# Reading a nanobody interface on an acyl carrier protein

The target is an acyl carrier protein from Corynebacterium, one of a family that carries growing acyl chains during biosynthesis. The site is mostly helical, with a few loop residues, and the binder is a 118-residue nanobody.

Target sequence: MLLLMTSIDSPDSGIERRTADLKTLAGILQDTTGVDASEITPDTNLVEDLHISSLSLIETTVRAEEALGVQLEDEHVLSFNTVGDFLDYVDGLRVLSAREKTGAQ

Starting nanobody: QVQLQESGGGLVQPGGSLRLSCIASGRTSEIFVVGWFRQVPGKERTFVSGILWKNGITYYVNSVKGRFTISRDRAKNTVYLQMNSLKPEDTAVYYCAAYEDGEYDGYWGQGTQVTVSS

Backbone model:
Amino acid sequence: MLLLMTSIDSPDSGIERRTADLKTLAGILQDTTGVDASEITPDTNLVEDLHISSLSLIETTVRAEEALGVQLEDEHVLSFNTVGDFLDYVDGLRVLSAREKTGAQ
Amino acid sequence: QVQLQESGGGLVQPGGSLRLSCIASGRTSEIFVVGWFRQVPGKERTFVSGILWKNGITYYVNSVKGRFTISRDRAKNTVYLQMNSLKPEDTAVYYCAAYEDGEYDGYWGQGTQVTVSS
Repeated sequence: MLLLMTSIDSPDSGIERRTADLKTLAGILQDTTGVDASEITPDTNLVEDLHISSLSLIETTVRAEEALGVQLEDEHVLSFNTVGDFLDYVDGLRVLSAREKTGAQ
Repeated sequence: QVQLQESGGGLVQPGGSLRLSCIASGRTSEIFVVGWFRQVPGKERTFVSGILWKNGITYYVNSVKGRFTISRDRAKNTVYLQMNSLKPEDTAVYYCAAYEDGEYDGYWGQGTQVTVSS
């Protein structure tokens, strides 16, 4: 679907960003859980499907911060149920951080 | 099409408390995240706190952690910012903003003045 994003010259759409973030997070989760990245979707359950430990989830968070350029809080990450929850948290942070600069520019 | 109305600002002494409200109306079913921002005259608007609409996960800038609490009441389409232990540095116009999923353009309120002074 990325090739169908015809608004390339407008602000990056949240859909394009979320798709890229999913690809990145899935790769990290493959490294920390062993599950093939291609099987990881927003509906994937972190405990029930990936059997991720709290330690591996914190490791995933640290890697995601670097790869996605965001700062994440461990206590929230430990409360997520799905990969989608993780993506929603990242999306919220990006949106709120970007809007911090809107009033001046 | 979302309309936002802030309220609850005012004058308060250092150490005091205020509770801001942001009431959303219109097509509120698509709200993804709501944020509070503040602006001091002559400076850029800065992030204060935010909340994910669906699951209630919260965000705070470090300078307000432990003092401010964001919450929402989905039935009332309202977001609250409880501000405790207020400092003169918290003086600003406070704005709420609501964002739809997949969108970086938000809907903004008109702002409410908070003044912390002795």

Residues are numbered sequentially along each chain, without an antibody numbering scheme. All structures and binding effects here are computed, and none has been measured. Each candidate carries substitutions in the nanobody and is compared with the reference, the best design so far.

## 1. What happens with a larger residue 35 and a smaller 59?

G35V/Y59S is predicted to bind much worse. In the reference, CDR2's Tyr59 hydrogen-bonds to the backbone of target Tyr89 and packs against target Tyr89, Gly92, Leu93 and Leu96. Serine is probably too short to cover that patch, but the candidate has no reliable pose, and valine in CDR1 may also matter.

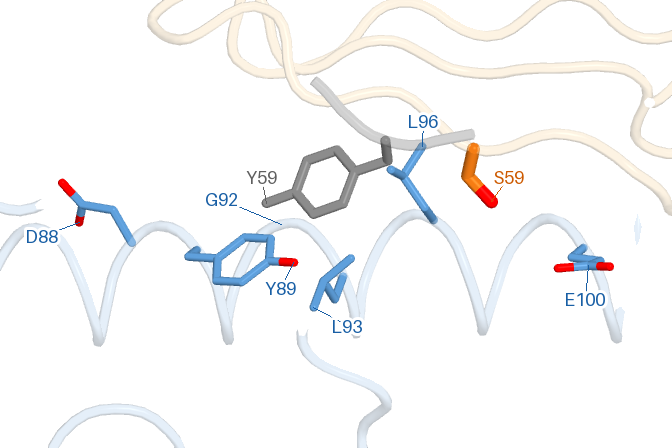
Y59S near target Tyr89, Gly92, Leu93 and Leu96, with the old side chain gray, the new one orange and target residues blue. Only one of the repeated predictions is pictured each time, with dashes for its possible hydrogen bonds; the text follows the consensus of the predictions, so the two can differ.

## 2. How does resizing residues in CDR1 and CDR3 play out?

F32W/V33G/G102S is also predicted to weaken binding sharply. Originally, Phe32 rests on target Asp88, Asp91 and Gly92, Val33 meets target Leu96, and Gly102 makes a backbone hydrogen bond with target Gly14. No dependable pose emerges to show which change matters.

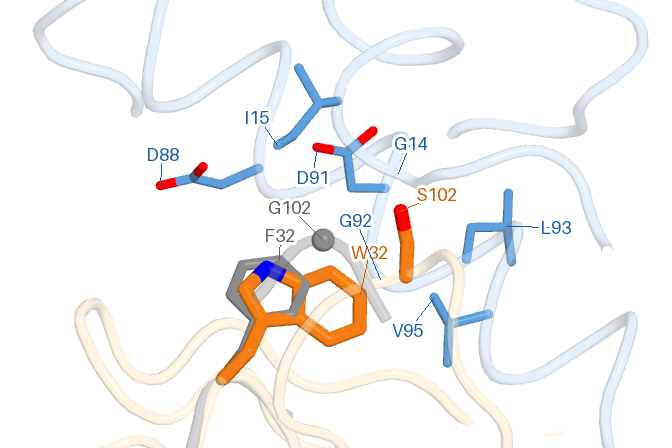
F32W and G102S laid onto the earlier pose, near target Gly14, Asp88, Asp91 and Gly92.

## 3. What do two histidines do in CDR3?

Y99H/G102H is computed to be unfavorable. His99 keeps tyrosine's packing on target Val95 and Arg99 and adds a hydrogen bond to that arginine. His102 retains the backbone bond to target Gly14 and packs there too. The pose shifts, and these contacts do not explain the decline.

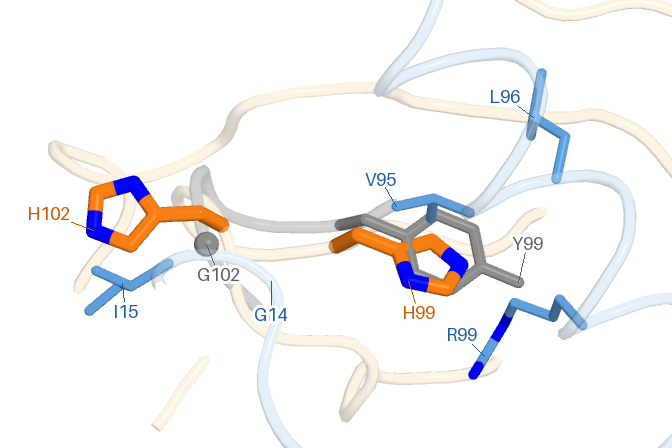
Y99H and G102H beside target Gly14, Val95 and Arg99.

## 4. What comes of a more polar CDR2?

L52S/K54R is predicted to bind worse. Ser52 gives up leucine's packing on target Asp88. Arg54 forms a salt bridge with that aspartate, which lysine only grazed, but also approaches the positive target Arg18. Lost packing and repulsion may outweigh the bridge.

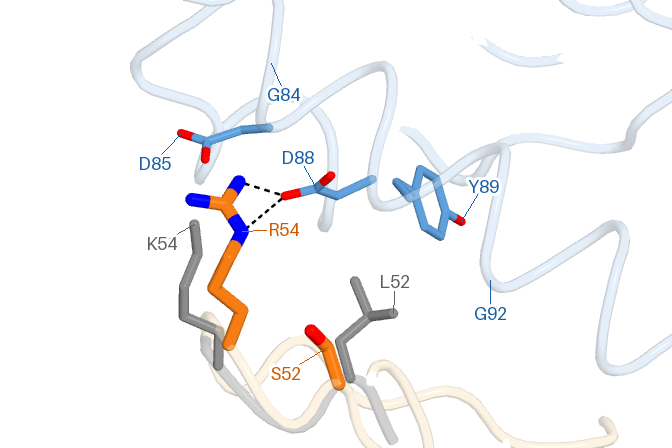
L52S and K54R near target Asp85, Asp88 and Tyr89.

## 5. What if two glycines gain side chains?

G56S/G102Y is predicted to strengthen binding and becomes the reference. Residue 56 makes no lasting target contact before or after. Tyr102 trades glycine's backbone hydrogen bond for packing on target Gly14 and Arg18. The ring's broad surface plausibly helps, though serine could act indirectly.

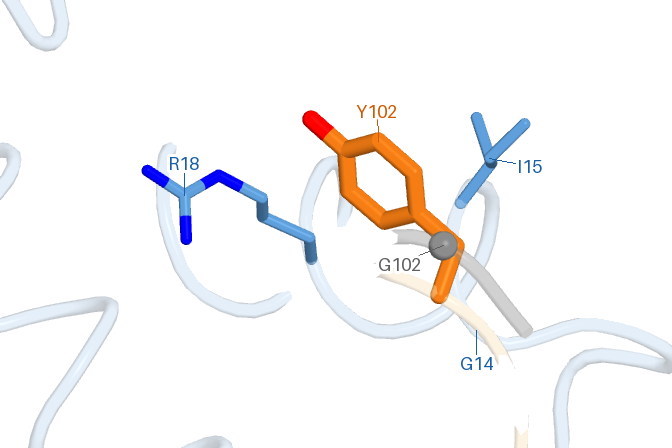
G102Y beside target Gly14, Ile15 and Arg18.

## 6. What is the effect of aromatics at 52 and 101?

L52W/D101Y leaves predicted binding about the same, so the reference stands. Trp52 hydrogen-bonds to the backbone of target Asp88 and covers target Tyr89, Gly92, Leu93 and Leu96. As the pose shifts, the nanobody's Tyr59 loses its hydrogen bond and some of that same packing, so the rings seem to compete. Tyr101 only brushes target Asp88.

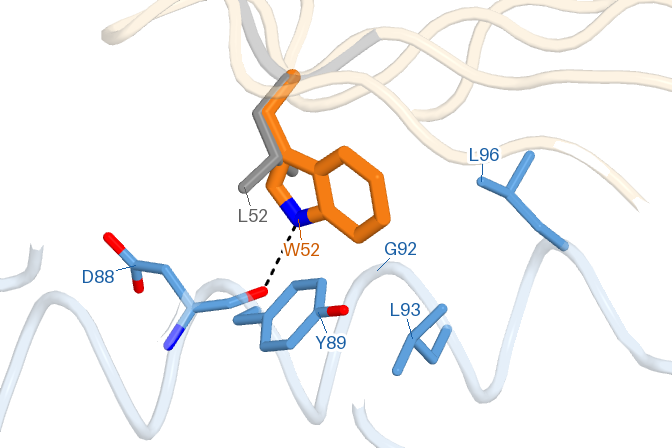
L52W among target Asp88, Tyr89, Gly92, Leu93 and Leu96.

## 7. What follows from rearranging the rings in CDR1 and CDR3?

F32L/D101Y/Y102G is computed to be favorable, and all three substitutions carry forward. Asp101 had no stable contact, whereas Tyr101 packs on and hydrogen-bonds to target Asp88. A neutral donor likely suits this acidic surface. Leu32 keeps target Asp88 and Asp91 but lets go of Gly92, while Gly102 surrenders the ring's packing. Elsewhere, the nanobody's Asn55 gains a hydrogen bond to target Asp85.

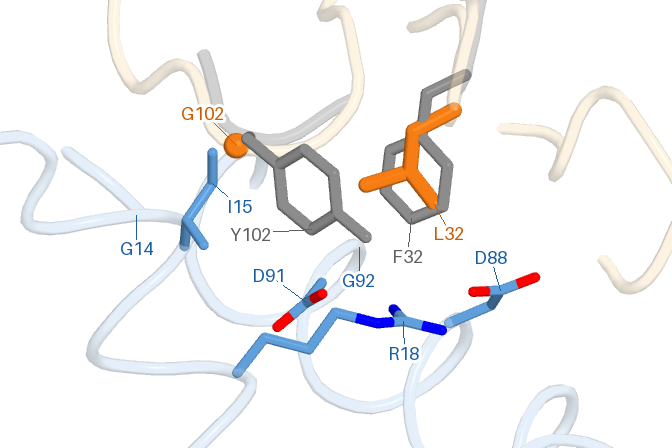
F32L and Y102G near target Gly14, Arg18, Asp88 and Asp91.

## 8. How does serine at 52 fare with two conservative swaps?

L52S/Y99F/D105E is predicted to weaken binding. Phe99 retains target Val95 and Leu96 and adds Arg99, which Glu105 just reaches. Ser52 loses leucine's packing on target Asp88 and Tyr89, and the Asn55 hydrogen bond disappears. Both serine candidates suggest that position 52 needs bulk.

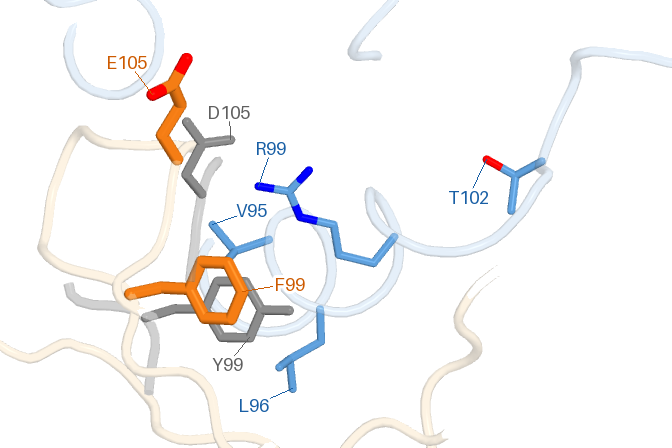
Y99F and D105E near target Val95, Leu96 and Arg99.

## 9. What do prolines do to CDR3?

Y101P/Y104P is computed to be strongly unfavorable. Pro101 loses both interactions with target Asp88. Tyr104 had packed on target Ser13 and Gly14 and hydrogen-bonded to the serine's backbone; Pro104 instead makes a backbone bond to target Arg99. Losing two rings while constraining the loop probably accounts for the result.

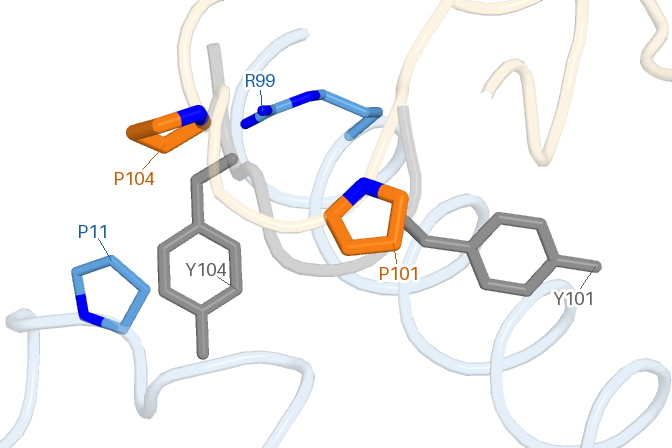
Y101P and Y104P, with the old binder laid onto the new pose, near target Pro11 and Arg99.

## 10. What if 32 regains its ring and 104 turns aliphatic?

L32F/Y104I is predicted to bind worse. Phe32 exchanges target Asp88 for Gly92 in a shifted pose. Like proline, Ile104 leaves target Ser13 and Gly14 for a backbone bond to Arg99. This hints that tyrosine helps position CDR3, although neither substitution is tested alone.

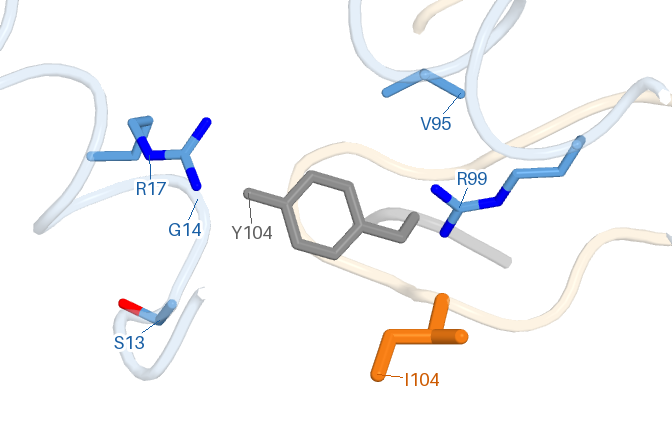
Y104I near target Ser13, Gly14, Val95 and Arg99.

## 11. How do tryptophan at 59 and histidine at 102 compare?

For Y59W/G102H, the prediction is weaker binding. His102 adds packing on target Ile15. Trp59 covers the same four residues as tyrosine but lacks its hydrogen bond to the backbone of target Tyr89, and the nanobody's Lys65 loses its salt bridge with target Glu73. Aromatic bulk alone may not replace tyrosine's hydroxyl.

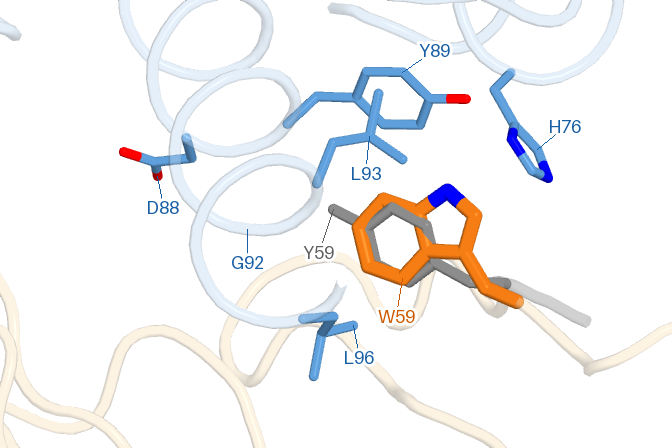
Y59W beside target Tyr89, Gly92, Leu93 and Leu96.

## 12. What happens when all three CDRs change?

V33M/Y59P/D105S is predicted to bind far worse. It replaces two residues that meet target Leu96, along with an aspartate that has no regular contact. Proline can supply neither tyrosine's reach nor its hydroxyl, but without a trustworthy pose that explanation stays tentative.

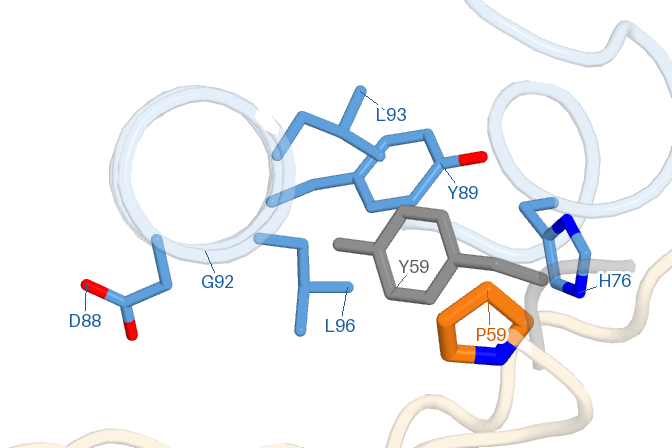
Y59P near target Tyr89, Gly92, Leu93 and Leu96.

## 13. What do flexible polar side chains do at 59 and 101?

Y59Q/Y101K is predicted to weaken binding greatly. Gln59 keeps only target Leu96 and loses the hydrogen bond. Lys101 replaces tyrosine's contacts with a salt bridge to target Asp88, but lies near target Arg18. As with Arg54, reaching the acid brings a like charge close.

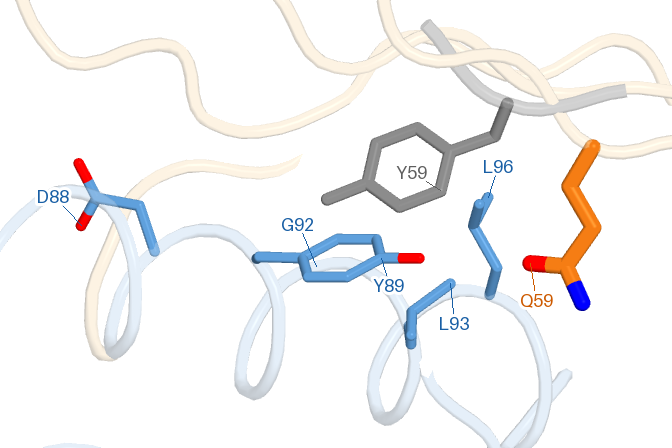
Y59Q near target Tyr89, Gly92, Leu93 and Leu96.

## 14. How does methionine at 59 fare with polar residues at 32 and 58?

L32T/T58N/Y59M is computed to be highly unfavorable. Met59 holds target Leu93 and Leu96 but loses Tyr89, Gly92 and the hydrogen bond, so hydrophobicity alone seems insufficient. Thr32 drops target Asp91, and Asn58, like threonine, only skims target His76. The nanobody's Tyr101 also loses its hydrogen bond to target Asp88.

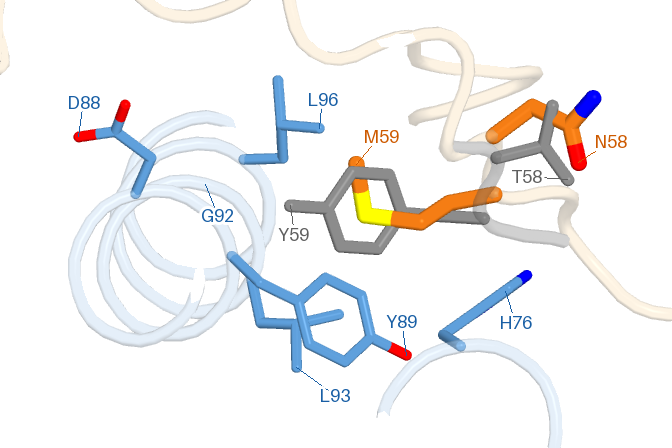
Y59M and T58N near target His76, Tyr89, Leu93 and Leu96.

## 15. What follows from changes at 35, 57 and 105?

G35N/I57T/D105E is predicted to bind much worse. Ile57 packs on target His76, Phe80 and Tyr89, whereas the more polar Thr57 keeps only His76. Asn35 scarcely meets the target, and Glu105 has no sustained contact. The pose moves, and the nanobody's Phe37 and Tyr99 lose target Leu96, possibly because a side chain at 35 disturbs the fit.

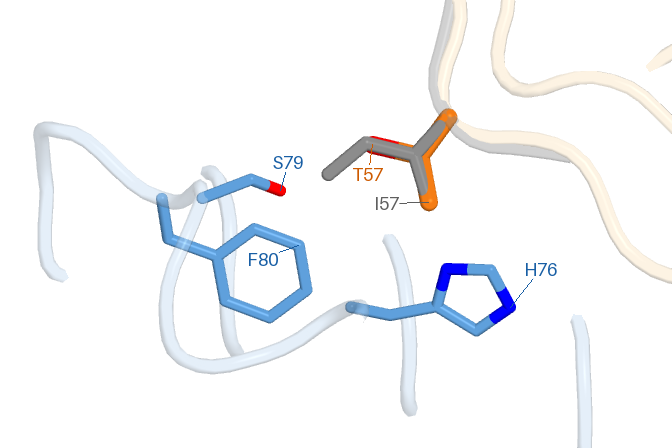
I57T, with the old binder laid onto the new pose, near target His76, Ser79 and Phe80.

## 16. What do valine at 57 and tyrosine at 102 do together?

I57V/G102Y is predicted to bind better and becomes the reference. Val57 loses target Phe80 but, unlike the similarly sized threonine, retains Tyr89 as well as His76. Tyr102 packs on target Gly14, Ile15 and Arg18, where glycine made little contact. That added surface is the likelier source of the gain, which comes despite losing the Asn55 hydrogen bond.

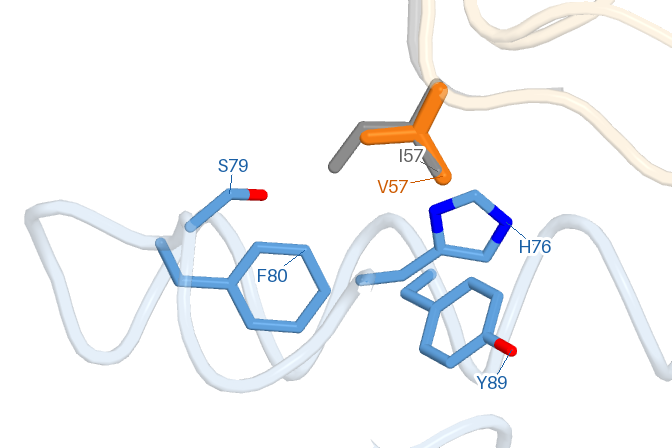
I57V beside target His76, Phe80 and Tyr89.

## What does this target want from a binder?

The best design is candidate 16, which carries F32L/G56S/I57V/D101Y/G102Y. It is predicted to bind far better than the start, with a confidently modelled interface.

Final nanobody: QVQLQESGGGLVQPGGSLRLSCIASGRTSEILVVGWFRQVPGKERTFVSGILWKNSVTYYVNSVKGRFTISRDRAKNTVYLQMNSLKPEDTAVYYCAAYEYYEYDGYWGQGTQVTVSS

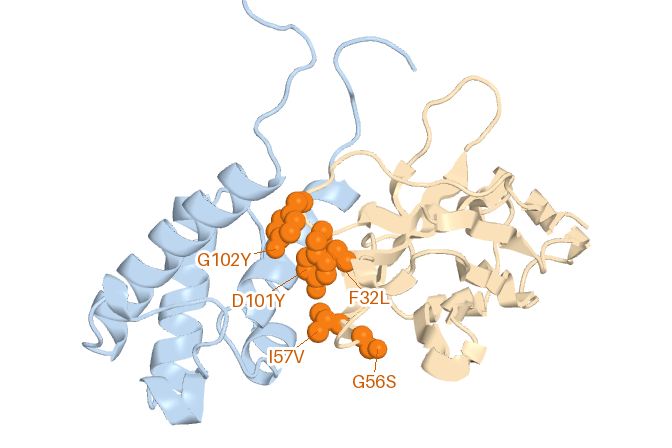
The final complex, with the target pale blue, the nanobody pale orange and side chains that differ from the start as orange spheres.

Substitutions always came in groups, so individual preferences are inferences. The predictions most consistently favor Tyr59, with its ring over target Tyr89, Gly92, Leu93 and Leu96 and a hydrogen bond to the target backbone. Around it they favor nonpolar packing: Leu32 and Leu52 at target Asp88, valine or isoleucine at 57 against target His76 and Tyr89, and Val33 with framework Phe37 and Phe47 at target Leu96.

In CDR3 they favor tyrosines: 99 on target Val95 and Leu96, 101 bonding to target Asp88, and 102 and 104 near target Gly14. The ring at 102 appears helpful but not essential, since one improvement removes it.

The predictions argue against replacing Tyr59 or Gly35, putting small polar residues at 32, 52 or 57, and adding prolines to CDR3. They also discourage positive side chains that reach target Asp88 only by approaching target Arg18.